Exploring a minibinder for a hydrogenase subunit

The target is subunit delta of F420-reducing hydrogenase from Euryarchaeota.

Target sequence: MEYLIKETLILGCGNPLFGDDGFGPEFVRKLKDEKIEDKFNNLAVIDCGSGISPFLNLINSSRHKIKNLFIIDCGDFKGKLGEVLVLDGKEIASEDFIKSSHSMNVPYEINRFSSNIKLVLVQGNVDPNVMGLEMNEEVRNAMAKVQNIITGFMEESQ

Starting minibinder: MLSEEIRKLLDELEEEQEKYLKKDIPESLKKFIERNMSSNKMIRERLKKDPSEKELEKFLRYLQVFKEILEDLIKDEKK

Co-folded model of the target and the binder:
Amino acid sequence: MEYLIKETLILGCGNPLFGDDGFGPEFVRKLKDEKIEDKFNNLAVIDCGSGISPFLNLINSSRHKIKNLFIIDCGDFKGKLGEVLVLDGKEIASEDFIKSSHSMNVPYEINRFSSNIKLVLVQGNVDPNVMGLEMNEEVRNAMAKVQNIITGFMEESQ
Amino acid sequence: MLSEEIRKLLDELEEEQEKYLKKDIPESLKKFIERNMSSNKMIRERLKKDPSEKELEKFLRYLQVFKEILEDLIKDEKK
């Protein structure tokens, strides 16, 4: 895959059929609509759907070592709805790891990366048994905050 | 018609998914497919209840994106 040769990956995780759980995929859509991959050197933005593990397996098996990995997900860290929490690789590996909707296995799978890894969680409210096609306004409004955070990191490293 | 396009895409995806689930594929890919089959079932049930055009657009986009993801994952698994 072409994204496996990029230096920076943004992975959006979630299921847009379940309300706030659509944050990752909708964020990826926003970035692609804005053509952000044209604005930053060596960047790929990927919708992982509800399954990040297949993508991590591909990344782990690749000979190319990704330098920067941003994982965008909805989670429950007991914050206010729409609140953003950023965890780096050290914090991700902590025993105090916070529940995320689709990135619960990331701490156990990413220890093999030599990359700068950031998990960006948005506090949401998800019922996995009830379809909901709309995000809470607070969660949707977090997209601009998350984008500013990520572009800030990318600008510092360029 | 969006509802007809959604039903056709569901039929195509479910047929393809059943073929891949019979193969020796990685567990992560198997679970990814199985999670989607749950979502597909919910979409079919919602279609029976006169969904709005906005809901139909969301279903179609979800299925189109899932198809693209699945095709990419299957292609790379064969390497």

All structures and binding effects here are computed, and none has been tested experimentally.

Binder Ser28 touches target Ser53 and Pro54 and hydrogen-bonds to Asn57, while binder Lys79 grazes target Met1. How do p.Ser28Lys and p.Lys79Val change predicted affinity? They probably leave it unchanged. Lys28 trades target Pro54 for a salt bridge to Glu109, perhaps an even exchange, and Val79 makes no lasting contact. The starting design remains the template, the best design so far.

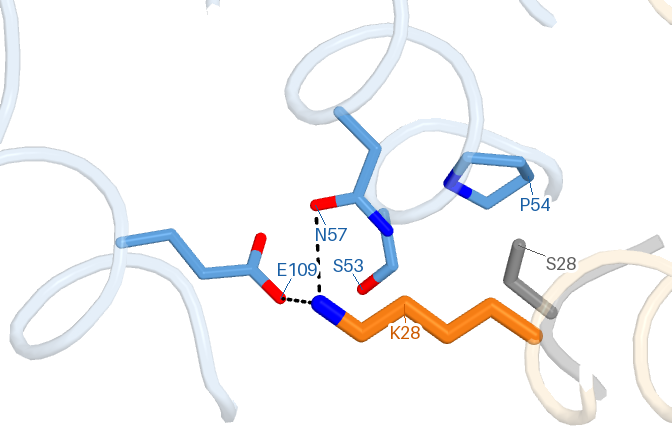
Binder p.Ser28Lys, with the old side chain gray, the new one orange, and target Ser53, Pro54, Asn57 and Glu109 blue. In every panel, a dashed line is a polar contact in that particular model; a bond that most other predictions lack is treated as absent in the text.

Do p.Ser28Thr, p.Arg61Trp, p.Tyr62Gln and p.Asp76Trp compromise recognition? The original residues meet target Ser53/Pro54/Asn57, Arg29, Pro16/Leu17 and Met1/Leu58, respectively. Yes, predicted recognition suffers. Trp76 reaches additional target residues, but Gln62 loses target Pro16, and binder Ser39 loses its hydrogen bond to target Asn15. Those losses may outweigh the added packing.

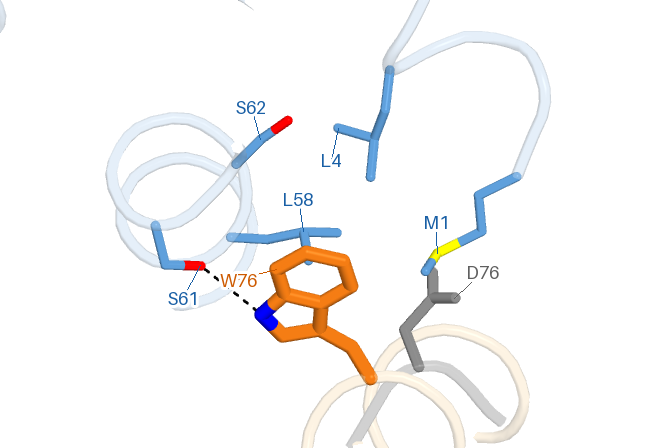
Binder p.Asp76Trp beside target Met1, Leu4, Leu58 and Ser61.

Binder Glu55 rests on target Leu133, and binder Leu73 on target Pro54 and Phe55. Does the p.Glu55Tyr, p.Leu73Lys mutant bind more or less avidly than the template? Far less avidly, the prediction says. Both replacements keep their partners, so the cost may come from placing lysine's charge against a nonpolar patch.

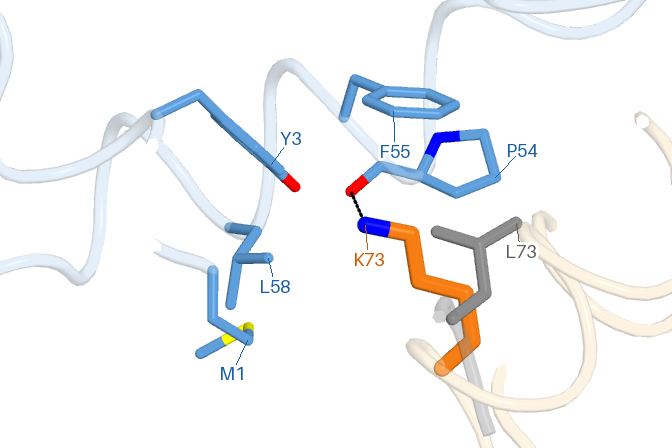
Binder p.Leu73Lys near target Pro54, Phe55 and Leu58.

How is affinity affected by p.Lys58Arg and p.Asp72Glu, where the lysine hydrogen-bonds to target Leu133's backbone and the aspartate skims target Met1? It is predicted to stay about level. Arg58 adds bonds to target Pro16 and Glu26, and Glu72 to target Tyr3. These polar interactions may only repay the cost of shedding water.

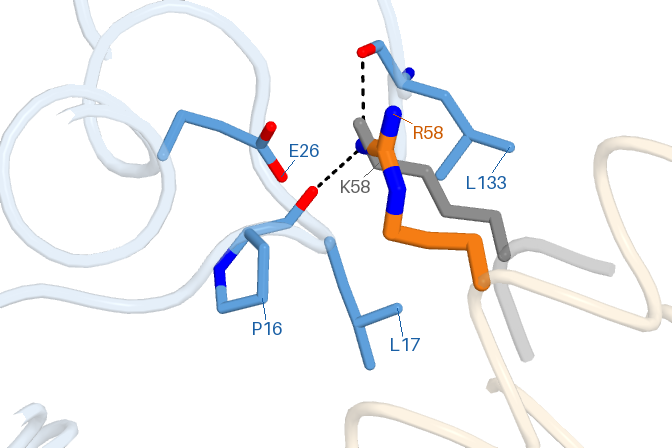
Binder p.Lys58Arg with target Pro16, Glu26 and Leu133.

Binder Ser28, Arg35 and Lys54 form polar bonds to target Asn57, Ser50 and Glu134, respectively, while binder Arg61 abuts target Arg29. Do p.Ser28Phe, p.Arg35Gln, p.Lys54Asn and p.Arg61Tyr impair recognition? Yes, severely in the model. Those polar bonds all disappear, and a new one from Tyr61 to target Asp47 apparently cannot compensate.

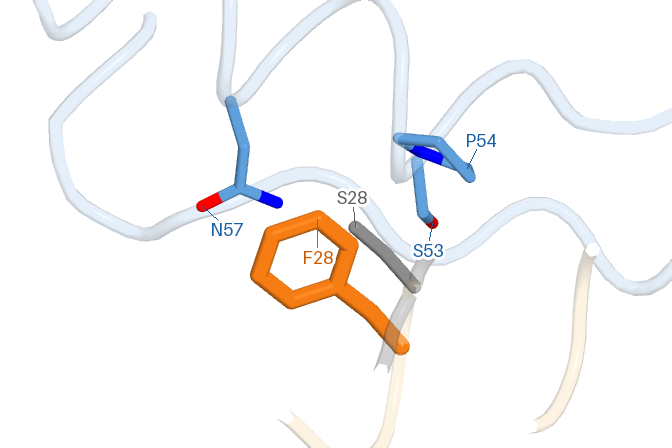
Binder p.Ser28Phe beside target Ser53, Pro54 and Asn57.

Does a mutant with p.Phe59Val, p.Arg61Glu, p.Ile69Phe and p.Leu73Phe bind more or less tightly? The outgoing residues touch target Leu17/Met131/Leu133, Arg29, Asp47/Phe55 and Pro54/Phe55, respectively. Predicted binding is far weaker. Glu61 forms a salt bridge with target Arg29, but little Val59 scarcely reaches target Leu17. Lost hydrophobic packing is a plausible cause, though no mutation is isolated.

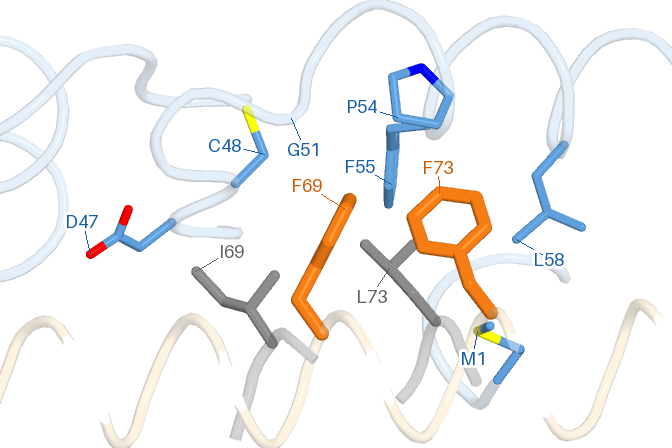
Binder p.Leu73Phe and p.Ile69Phe with target Cys48, Pro54, Phe55 and Leu58.

Binder Ser28 bonds to target Asn57, and binder Arg61 faces the like-charged target Arg29. What do p.Ser28Ile and p.Arg61Gln do to predicted affinity? Probably very little. Gln61 hydrogen-bonds to target Glu26 and Arg29, but the bonds to target Asn57 and Leu133 vanish, possibly cancelling the benefit.

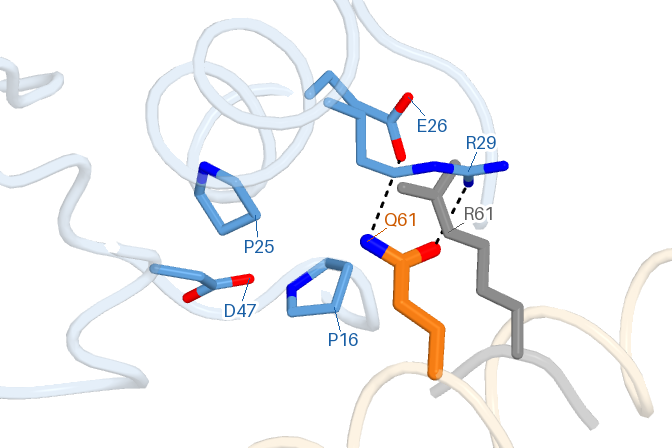
Binder p.Arg61Gln near target Pro16, Glu26 and Arg29.

Binder Ser38 has no stable partner, and Asp72 only brushes target Met1. Do p.Ser38His and p.Asp72Leu compromise recognition? No, predicted recognition improves, and this mutant becomes the template. His38 hydrogen-bonds to the backbone of target Pro128, while Leu72 nestles against target Met1, Tyr3 and Leu58. Either could help by engaging an underused position. Binder Leu29 also takes over Ser28's partners.

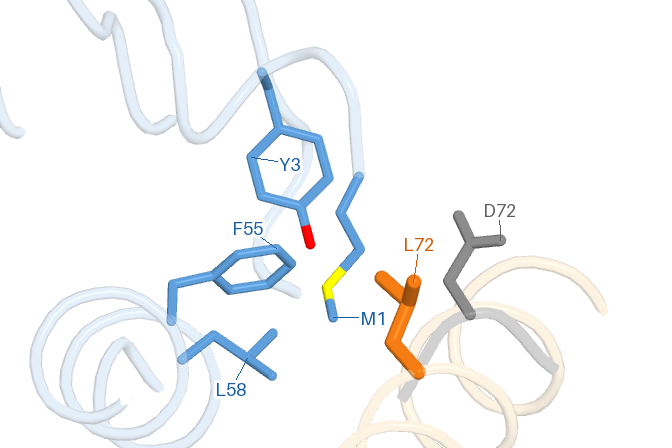
Binder p.Asp72Leu among target Met1, Tyr3, Phe55 and Leu58.

In this template, Phe59 contacts target Leu17 and Met131, and Ile69 contacts target Cys48, Pro54 and Phe55. Is binding more or less avid with p.Phe59Leu and p.Ile69Leu? About equally avid, by prediction. Leu59 shifts to target Leu133 and Leu69 keeps target Cys48, suggesting that leucine supplies enough nonpolar bulk at both sites.

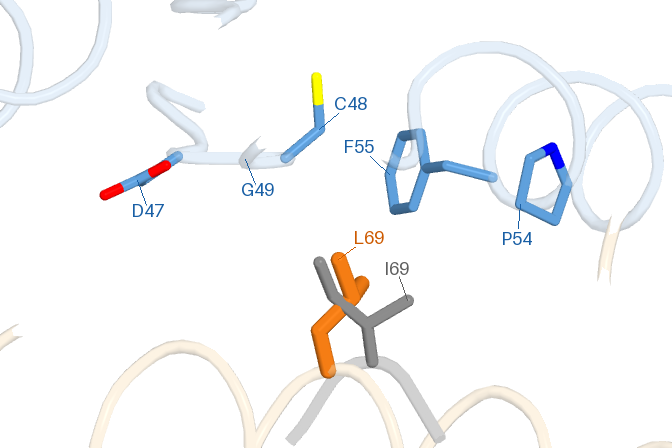
Binder p.Ile69Leu near target Cys48, Pro54 and Phe55.

Binder Glu55 touches target Leu133, and binder Arg61, still beside target Arg29, now pairs with target Glu26. How do p.Glu55Pro and p.Arg61Leu change modelled affinity? They probably lower it. Leu61 forfeits the salt bridge, and Pro55, though it keeps its contact, may disturb the binder's third helix.

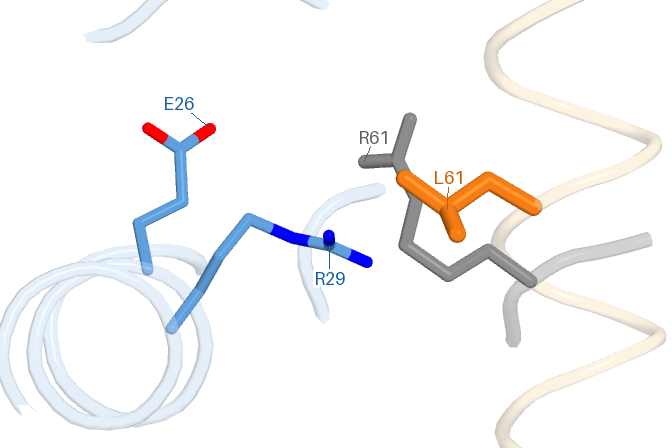
Binder p.Arg61Leu with target Glu26 and Arg29.

Binder Phe32 lies against target Ser50 and Pro54, while binder Lys54 hardly reaches target Leu133 and Glu134. Do p.Phe32His and p.Lys54Glu harm recognition? Yes, the predicted loss is large. His32 loses target Ser50, Glu54 approaches the similarly negative target Glu134, and binder His38 loses its backbone bond. Poorer packing and repulsion could both contribute.

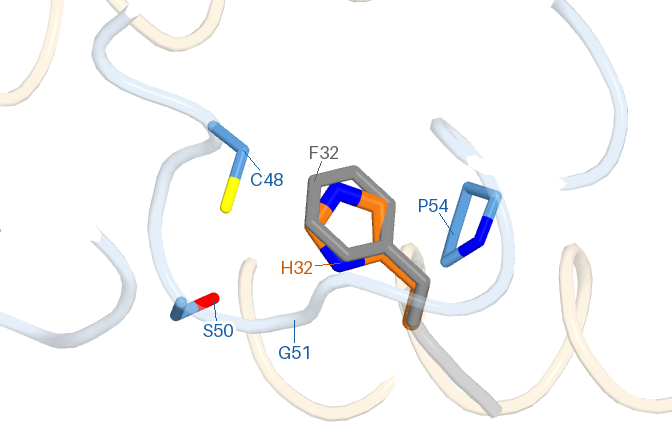
Binder p.Phe32His beside target Ser50, Gly51 and Pro54.

Do p.Met42Ile and p.Ile69Trp make binding more or less avid? The methionine touches target Phe18, Asn129 and Met131, and the original isoleucine touches target Cys48, Pro54 and Phe55. Much less avid binding is expected. Ile42 loses target Asn129, while Trp69 reaches target Ile46 and Asp47 but leaves Pro54. Tryptophan may be too bulky here.

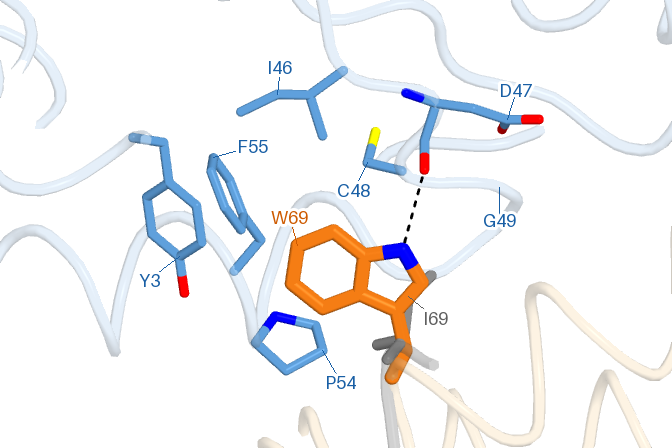
Binder p.Ile69Trp among target Ile46, Asp47, Cys48 and Phe55.

How does affinity respond to p.Phe59Val and p.Ile69Val, which shrink the side chains covering target Leu17/Met131 and Cys48/Pro54/Phe55? It is predicted to fall. Val59 only grazes target Leu17, and Val69 retains just target Cys48. Since leucines are tolerated at this pair of positions, valine is probably too short for at least one.

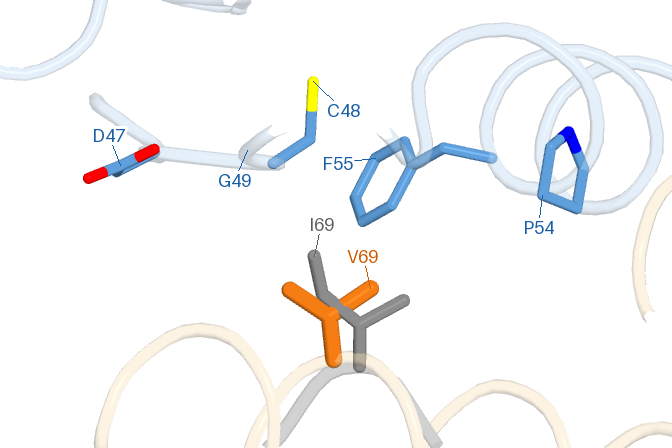
Binder p.Ile69Val near target Cys48, Pro54 and Phe55.

Is recognition compromised by p.Ser28Val, p.Phe32Leu, p.His38Asn and p.Lys58Arg? The serine skims target Ser53, the phenylalanine covers target Ser50 and Pro54, and the histidine and lysine bond to the target backbone at Pro128 and Leu133. Yes, modelled recognition declines. Arg58 adds bonds to target Pro16 and Glu26, but Val28 and Asn38 lack steady partners and Leu32 leaves target Pro54, which may matter more.

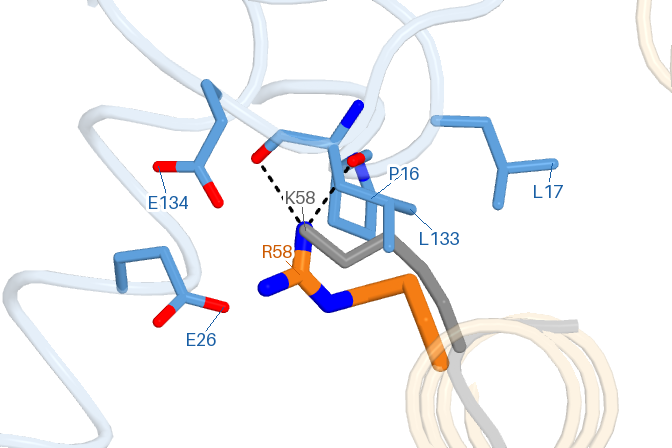
Binder p.Lys58Arg beside target Pro16, Glu26 and Leu133.

Binder Ser39 hydrogen-bonds to target Asn15, and binder Val65 leans on target Asp47. Does the p.Ser39Thr, p.Val65Asn mutant bind more or less avidly? More avidly in the prediction, making it the new template. Thr39 preserves its bond, while Asn65 hydrogen-bonds to both the side chain and backbone of target Asp47. A polar amide likely suits that acidic spot better than valine, although threonine may also contribute.

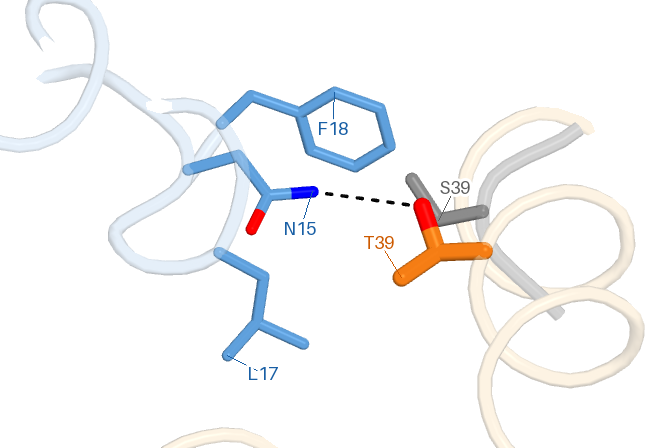
Binder p.Ser39Thr with target Asn15, Leu17 and Phe18.

Binder Tyr62 spans target Asn15, Pro16 and Leu17, and binder Leu73 spans target Pro54, Phe55 and Leu58. How do p.Tyr62Met and p.Leu73Trp alter predicted affinity? They lower it sharply. Met62 retains only target Pro16, and Trp73 only target Pro54, suggesting a poorer fit at both patches.

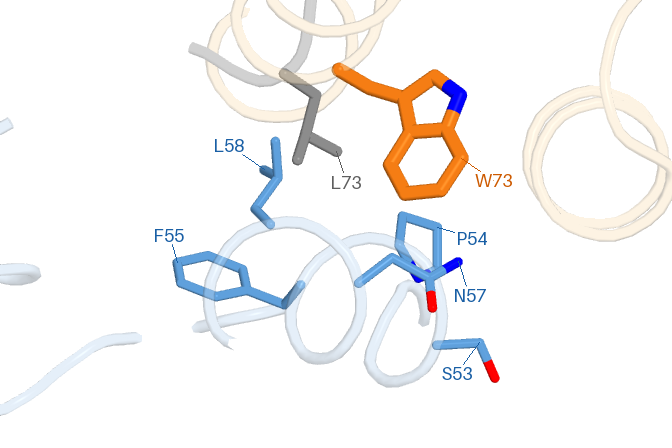
Binder p.Leu73Trp near target Pro54, Phe55 and Leu58.

Do p.Met42His, p.Lys58Ala, p.Ile69Leu and p.Leu73Phe compromise recognition? The template's residues contact target Phe18/Asn129/Met131, Glu26/Leu133, Cys48 and Pro54/Phe55/Leu58, respectively. No, computed recognition improves, and all four carry forward. His42 keeps the same partners, Leu69 adds target Phe55, and binder Thr39 gains target Phe18. Yet Ala58 gives up lysine's polar bonds and Phe73 loses target Leu58, so the contacts do not clearly explain the gain.

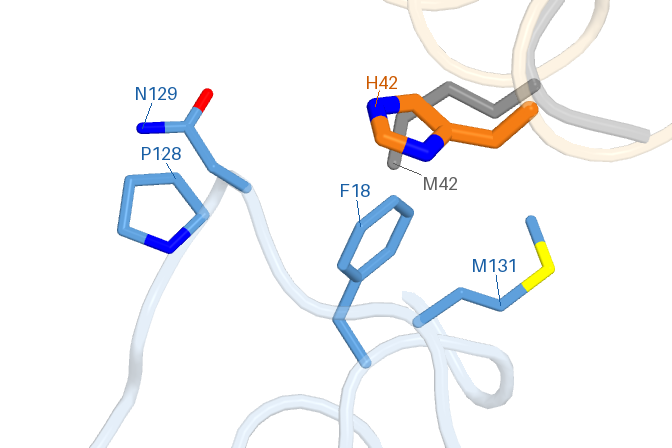
Binder p.Met42His among target Phe18, Asn129 and Met131.

Binder Lys19 and Lys30 lack steady partners, Ser28 bonds to target Asn57, and binder His38 now just brushes target Phe18, Pro128 and Asn129. Is binding more or less avid with p.Lys19Glu, p.Ser28Asp, p.Lys30Arg and p.His38Tyr? It is predicted to be about equal, so the template stays. Glu19 and Arg30 remain unengaged. Asp28 adds a hydrogen bond to target Ser53, and Tyr38 bonds to target Pro128 and Asn129, perhaps merely replacing bonds to water.

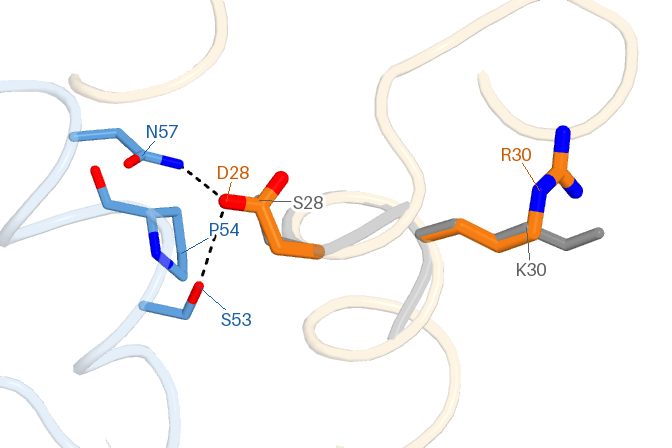
Binder p.Ser28Asp and p.Lys30Arg with target Ser53, Pro54 and Asn57.

The best design combines p.Ser38His, p.Ser39Thr, p.Met42His, p.Lys58Ala, p.Val65Asn, p.Ile69Leu, p.Asp72Leu and p.Leu73Phe. It is predicted to bind far better than the start, with a confidently modelled interface.

Final sequence: MLSEEIRKLLDELEEEQEKYLKKDIPESLKKFIERNMHTNKHIRERLKKDPSEKELEAFLRYLQNFKELLELFIKDEKK

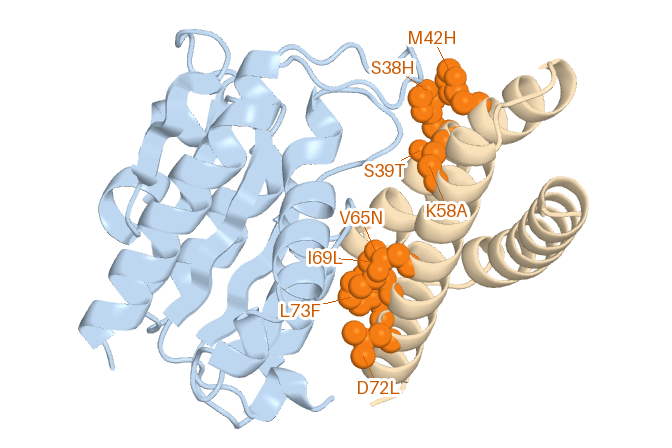
The final complex, with the target pale blue, the binder pale orange, and mutated side chains as orange spheres.

The predictions favor an interface carried by the binder's second and third helices. On the third, they favor nonpolar Leu69, Leu72 and Phe73 against target Met1, Cys48, Pro54, Phe55 and Leu58, with binder Asn65 offering hydrogen bonds to target Asp47. They also favor a sizeable hydrophobic residue at binder position 59 and tyrosine at 62, covering target Pro16, Leu17 and Met131.

On the second helix, the preferred design keeps aromatic Phe32 and hydrogen-bonding Arg35 at target Ser50. It places binder Thr39's small hydroxyl side chain at target Asn15, and binder His42's ring against target Phe18, Asn129 and Met131.

Because the mutations come in groups, the warnings are tentative. The predictions disfavor binders with valine at 59, tryptophan at 69 or 73, lysine at 73 or proline at 55, and those that give up Phe32, Arg35 or Tyr62. Extra polar bonds often bring no predicted gain, so aim for side chains that fit each patch while preserving the contacts around it.